# Nanobody replacements against a FeoC domain protein

The target is the transcriptional regulator HTH-type FeoC domain-containing protein from Vibrionaceae.

Target sequence: MILQQLKQYIEQHGRSSRSNLATHFGMSADGVEAMLAVWIRKGLIGKELVGCDSDGCCQSAKEVWYRCLDANELSVTVMR

Starting nanobody, numbered sequentially like the target: EVQLVESGGGLVQPGRSLTLSCAASGFNILDYPWGWYRQAPGKQRELVAAIVDDKNAYADSVKGRFTISRDNAKNSIYLQMNSLRPEDTALYYCAAESILIDDDSSYWGQGTQVTVSS

Predicted complex (target, then binder):
């Protein structure tokens, strides 16, 4: 199913951008984020917010990337 | 036992609208990602729309034309399909996916046929 396919894609291909995932799976970027939110809450996938103007709140992020996490890693990371 | 039952498929002309329904038993729709998939002859099954928590996801090919919704009192989801095109012709499935760690269980309905043709 789509949730497992998204997780498996990131496991197989490594760090993947939201736009690349959206293109590969033929869905909107908002849809990719909504689906991956499940794995982010469980600590299995990490979200990287790139190009943010301010710490902690990133409505203006220029890029969003996802990658697999080890059990001790943070689920959300902001990068400039 | 989890059961998903689709309804509302049929033959319609291009540009018309159709509403699909999916009723669930054996689980609460708020506990699982829940949505619609479709499979055209000779193609792989693809996501059409889904509800995850309070957010919706859509395939690019249907965004702006299709709307997914839910009715918690009836434990059901719906797919409103507007501006139908011949390429929307497919068998439409309701499906739910487990979000438990180490559980890859998924539940599928039998499908309802949608045919868009002159």
């Amino acid at each position: 199913m789509i949730l497992q396919q998204l997780k498996q894609y990131i496991e197989q291909h490594g760090r993947s951008s939201r736009s690349n995932l959206a293109t590969h799976f033929g869905m909107s970027a908002d849809g990719v984020e909504a689906m991956l939110a499940v794995w982010i809450r469980k600590g299995l996938i990490g979200k990287e917010l790139v190009g943010c103007d301010s710490d902690g709140c990133c409505q203006s992020a220029k890029e969003v990337w996802y990658r697999c996490l080890d059990a001790n890693e943070l689920s959300v990371t902001v990068m400039r | 036992e989890v059961q998903l039952v689709e309804s509302g498929g049929g033959l319609v002309q291009p540009g018309r609208s159709l509403t699909l329904s999916c009723a669930a038993s054996g689980f609460n729709i708020l506990d699982y990602p829940w949505g619609w998939y479709r499979q055209a002859p000779g193609k792989q099954r693809e996501l059409v729309a889904a509800i995850v928590d309070d957010k919706n996801a859509y395939a690019d090919s249907v965004k702006g034309r299709f709307t997914i919704s839910r009715d918690n009192a009836k434990n059901s989801i719906y797919l409103q399909m507007n501006s139908l095109r011949p390429e929307d012709t497919a068998l439409y499935y309701c499906a739910a996916e487990s979000i438990l760690i180490d559980d890859d269980s998924s539940y599928w309905g039998q499908g309802t046929q949608v045919t868009v043709s002159s």

Every structure and binding outcome here comes from prediction, and nothing has been measured.

## Step 1: S106Y

What happens when the binder's Ser106, in CDR3, becomes a bulky tyrosine?

Result: The replacement is predicted to be harmless but brings no gain, so serine stays. Both side chains rest against target Met1, and the ring finds no additional partner.

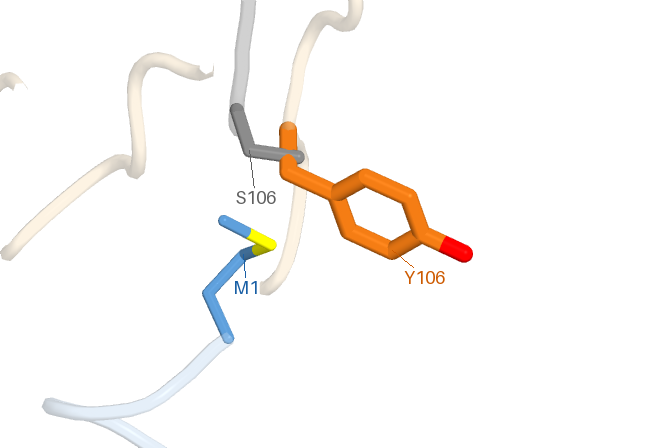
S106Y beside target Met1, with the old side chain gray, the new one orange and the target blue. Here and below, any dashes link polar atoms that lie close in one sampled model; only those that persist from model to model count as bonds in the text.

## Step 2: D53L

How does the binder fare with leucine in place of Asp53 in CDR2?

Result: Leucine is predicted to be harmless, and is not adopted. A salt bridge to target Arg41 gives way to a nonpolar contact with target Val38, and one may offset the other.

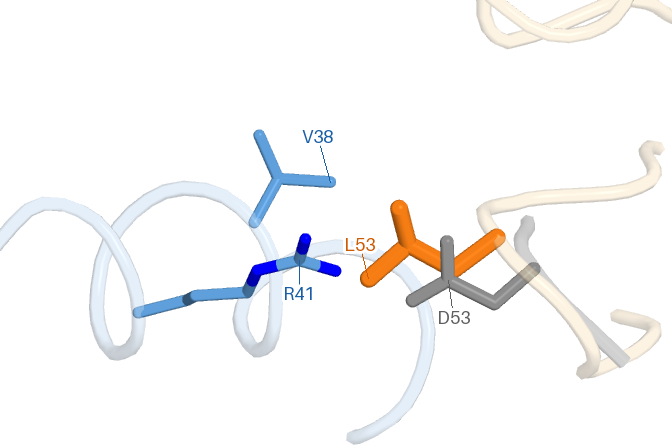
D53L with target Val38 and Arg41.

## Step 3: K55F

What if Lys55, also in the binder's CDR2, becomes phenylalanine?

Result: The prediction is a harmless change, and lysine remains. Lysine touches target Ala34, while the ring also reaches Asp30 and Gly31. A wider footprint need not make a better design.

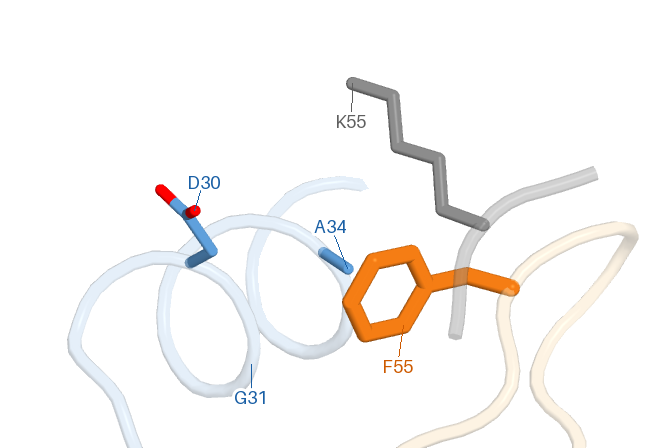
K55F with target Asp30, Gly31 and Ala34.

## Step 4: E97M

What comes of exchanging the binder's Glu97, in CDR3, for methionine?

Result: The exchange is predicted to be harmless, though it is not kept. Glutamate lies against target Met1, Leu3 and Gln4 and hydrogen bonds to the backbone of the last two. Methionine only touches target Ile2 and Leu3, and binder Asp60 also loses its bond to the backbone of target Ser28. Nonpolar contact may compensate in this design.

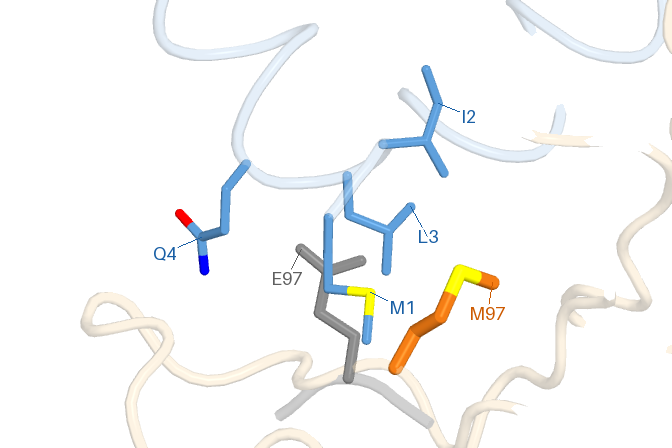
E97M with target Met1 through Gln4.

## Step 5: A59Y

How does tyrosine compare with alanine at binder position 59 in CDR2?

Result: Tyrosine is predicted to be harmful and is dropped. Alanine only grazes target Gly26 and Met27, and with tyrosine the complex cannot be modelled reliably. The ring may lack room, though the uncertain structure cannot confirm that.

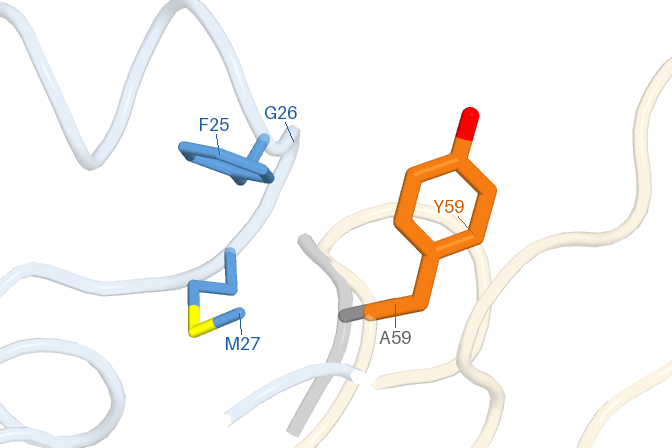
A59Y with target Phe25, Gly26 and Met27.

## Step 6: I99D

What does a negative charge do in place of the binder's Ile99 in CDR3?

Result: Aspartate is predicted to be harmless, and isoleucine stays. Both touch target Val38 and Lys42. Their hydrogen bond to Lys42 uses the binder's backbone, which may explain the tolerance.

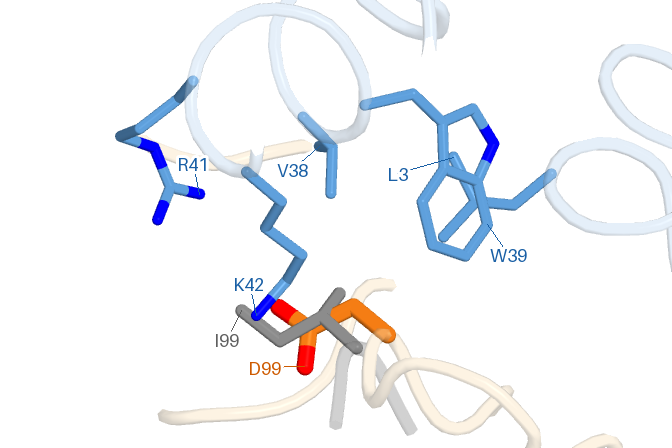
I99D with target residues including Val38 and Lys42.

## Step 7: D104N

What if the binder's Asp104, in CDR3, becomes uncharged asparagine?

Result: Removing the charge is predicted to be harmless, and the starting design stands. Either residue only brushes target Gln4, so little seems to be at stake.

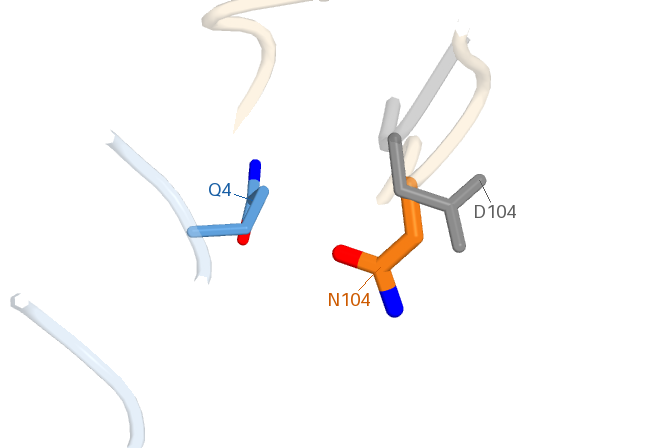
D104N near target Gln4.

## Step 8: A57I

What follows from enlarging the binder's Ala57, in CDR2, to isoleucine?

Result: The replacement is predicted to be helpful and gives the best design so far. Isoleucine keeps alanine's contacts with target Gly31 and Met35 and adds Ala34. Glycine and alanine leave shallow spots on a helix, which a larger nonpolar side chain plausibly fills.

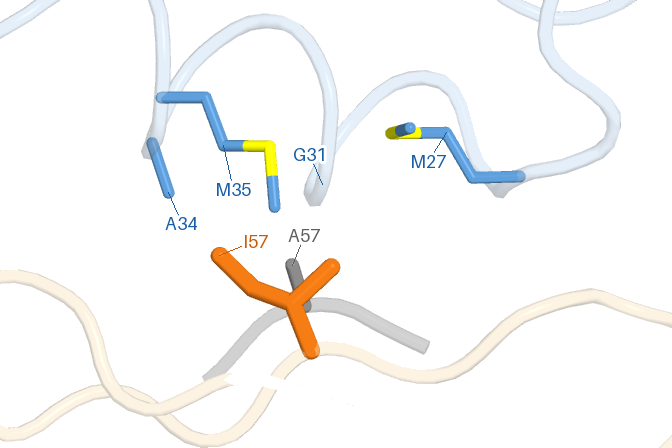
A57I with target Met27, Gly31, Ala34 and Met35.

## Step 9: I101V

With A57I in place, what does trimming the binder's Ile101, in CDR3, to valine do?

Result: The trim is predicted to be harmless and is not carried forward. Contact with target Leu44 gives way to a faint touch on Lys42, and binder Glu97 loses a bond to the backbone of target Ile2, all without evident cost.

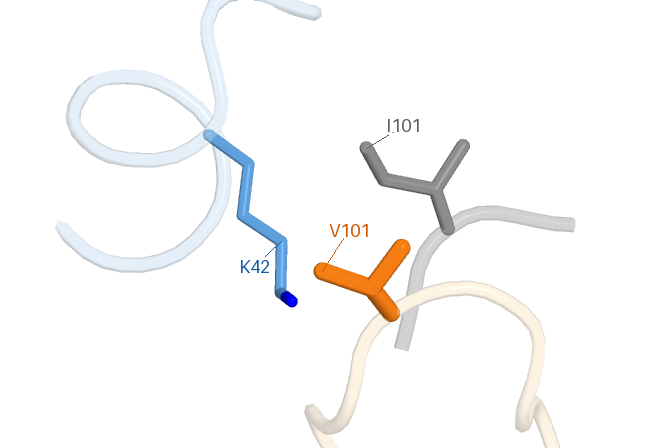
I101V near target Lys42, with the old binder laid onto the new pose.

## Step 10: D53R

How does arginine fare in place of the binder's Asp53?

Result: Reversing the charge is predicted to be harmful, so aspartate stays. The salt bridge to target Arg41 becomes a close pair of positive charges. Binder Lys55 gains contact with target Ala34, while binder Leu47 loses target Ile2. Since leucine is tolerated in step 2, repulsion is a likelier cause than the missing bridge.

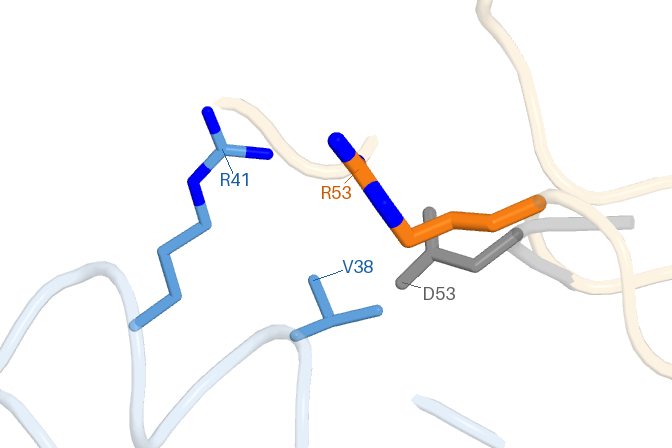
D53R with target Val38 and Arg41.

## Step 11: W34M

What happens when Trp34, in the binder's CDR1, becomes methionine?

Result: Methionine is predicted to be very helpful and joins A57I in the best design so far. Neither residue touches the target consistently, so the contacts do not explain the gain. An effect on the nanobody's own packing is one possibility.

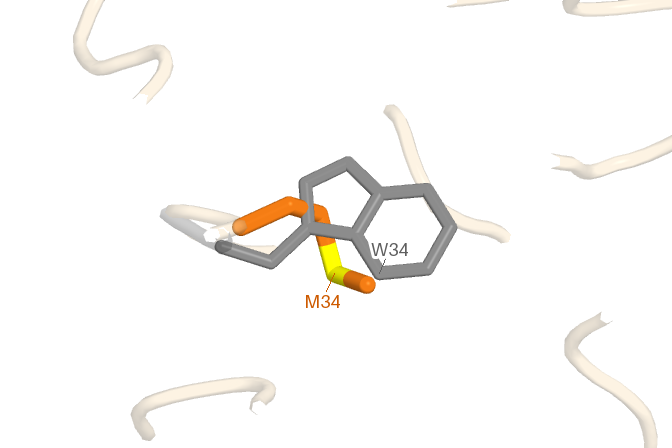
W34M, with no target residue close enough to draw.

## Step 12: I57V

How does valine compare with the binder's new Ile57?

Result: Valine is predicted to be harmless, and isoleucine is retained. The shorter side chain keeps target Gly31 and Met35 but loses Ala34, which binder Lys55 picks up, perhaps in compensation.

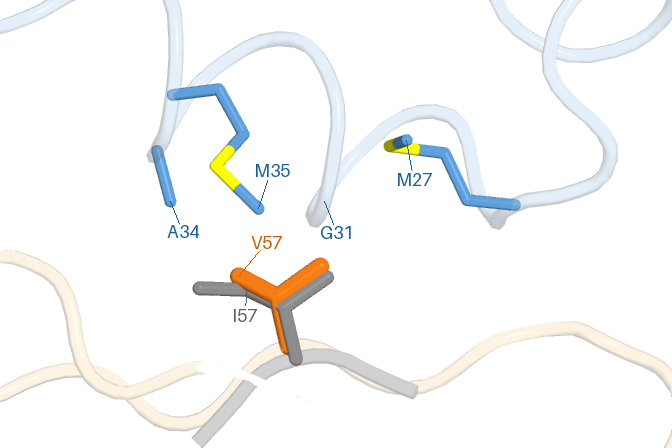
I57V with target Met27, Gly31, Ala34 and Met35.

## Step 13: E97I

In the A57I + W34M design, what if binder Glu97 becomes isoleucine?

Result: This is predicted to be very harmful and is discarded. Glutamate here hydrogen bonds to the backbone of target Ile2, Leu3 and Gln4. Isoleucine's side chain cannot, but its complex is too uncertain to interpret in detail.

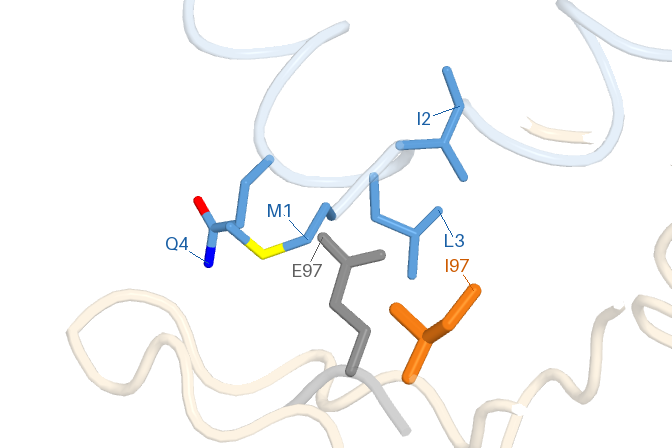
E97I with target Met1 through Gln4.

## Step 14: E97Q

What about glutamine, similar in shape but uncharged, at the same binder position?

Result: Glutamine is also predicted to be very harmful, and glutamate stays. It touches target Met1 and Leu3 but makes none of the backbone bonds. The start of a helix exposes backbone NH groups, which probably suit a carboxylate better than an amide.

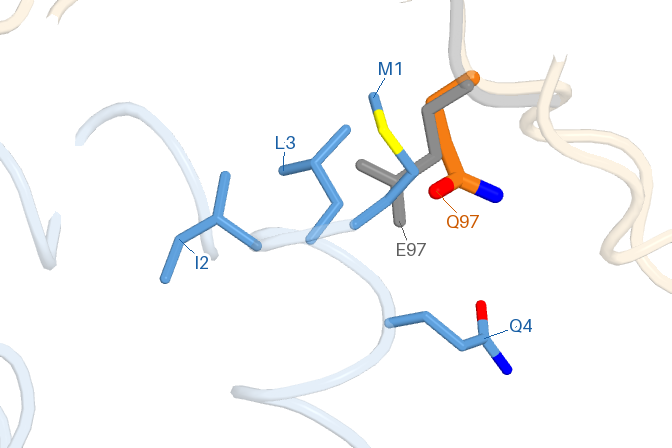
E97Q with target Met1 through Gln4.

## Step 15: Y58N

What is the effect of asparagine in place of the binder's Tyr58 in CDR2?

Result: Losing the ring is predicted to be harmless, and the best design so far is unchanged. Both residues make only glancing contact with target Met27.

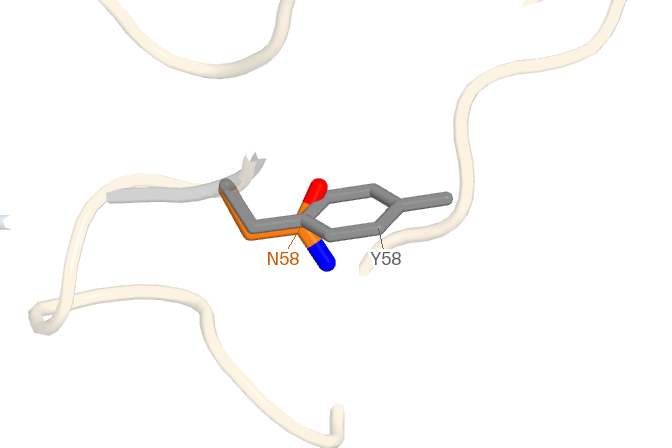
Y58N, with no target residue close enough to draw.

## Step 16: E97V

How does the binder fare with a small valine in place of Glu97?

Result: Valine is predicted to be very harmful and is set aside. It still touches target Met1, Leu3 and Gln4, but glutamate's hydrogen bonds vanish, and a new one from binder Asp104's backbone to target Gln4 does not rescue it. Methionine also lacks those bonds yet is harmless in step 4, so either its flexible chain compensates or the bonds matter more in this later design.

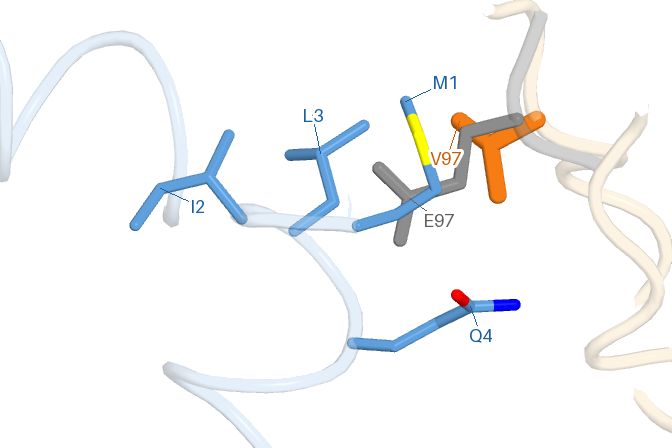
E97V with target Met1 through Gln4.

## Step 17: P33L

What if Pro33, in the binder's CDR1, becomes leucine?

Result: Leucine is predicted to be helpful and enters the best design so far. Proline touches only target Leu3, whereas leucine spans Ile2, Leu3 and Met35, probably covering this nonpolar patch more fully. Elsewhere, binder Val52 and Lys55 gain contact with target Ala34, and binder Ile57 with target Met27. Binder Asp60 loses a bond to that methionine's backbone, and binder Ile99 no longer rests on target Lys42.

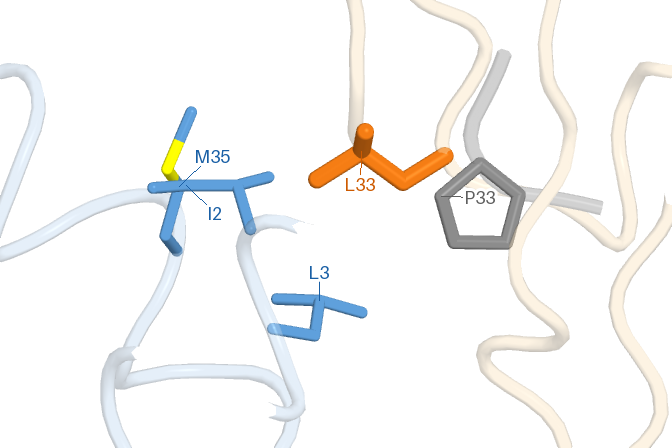
P33L with target Ile2, Leu3 and Met35.

## Step 18: S98I

What does isoleucine do in place of the binder's Ser98 in CDR3?

Result: It is predicted to be harmless and is not kept. Both residues only skim target Leu3 and Lys42, so the added bulk finds little to grip.

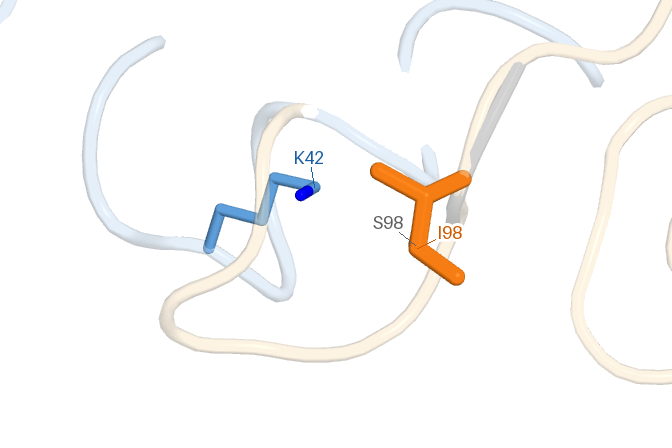
S98I near target Lys42.

## The final design: P33L + W34M + A57I

The best design overall is predicted to be far better than the start.

Final sequence: EVQLVESGGGLVQPGRSLTLSCAASGFNILDYLMGWYRQAPGKQRELVAAIVDDKNIYADSVKGRFTISRDNAKNSIYLQMNSLRPEDTALYYCAAESILIDDDSSYWGQGTQVTVSS

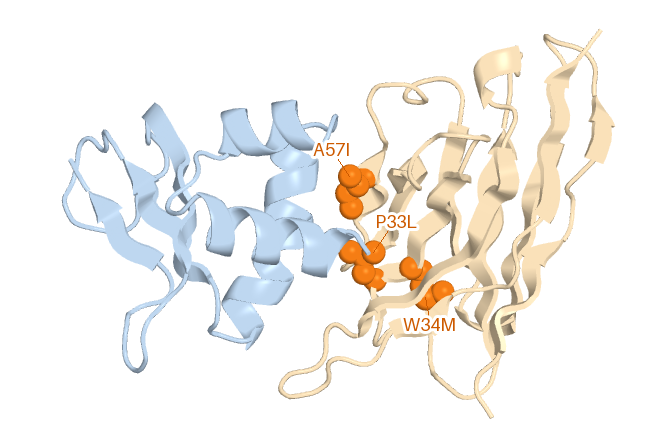
The final complex, target pale blue and binder pale orange, with the side chains of P33L + W34M + A57I as orange spheres.

## What this target wants from a binder

The predictions favor aliphatic side chains against the target's helices: leucine at binder position 33 for target Ile2, Leu3 and Met35, and isoleucine or valine at binder position 57 for target Gly31 and Met35. They also favor methionine over tryptophan at binder position 34, for reasons the contacts do not show.

At the target's N-terminus, they favor binder Glu97 bonding to the backbone, with binder Tyr37, Leu47 and Trp108, all untested, around target Met1 and Ile2. Near target Arg41, binder position 53 accepts aspartate or leucine.

In the binder, the predictions argue against arginine at 53, tyrosine at 59, and isoleucine, valine or glutamine at 97. The replacements tried at 55, 58, 98, 99, 101, 104 and 106 make little predicted difference.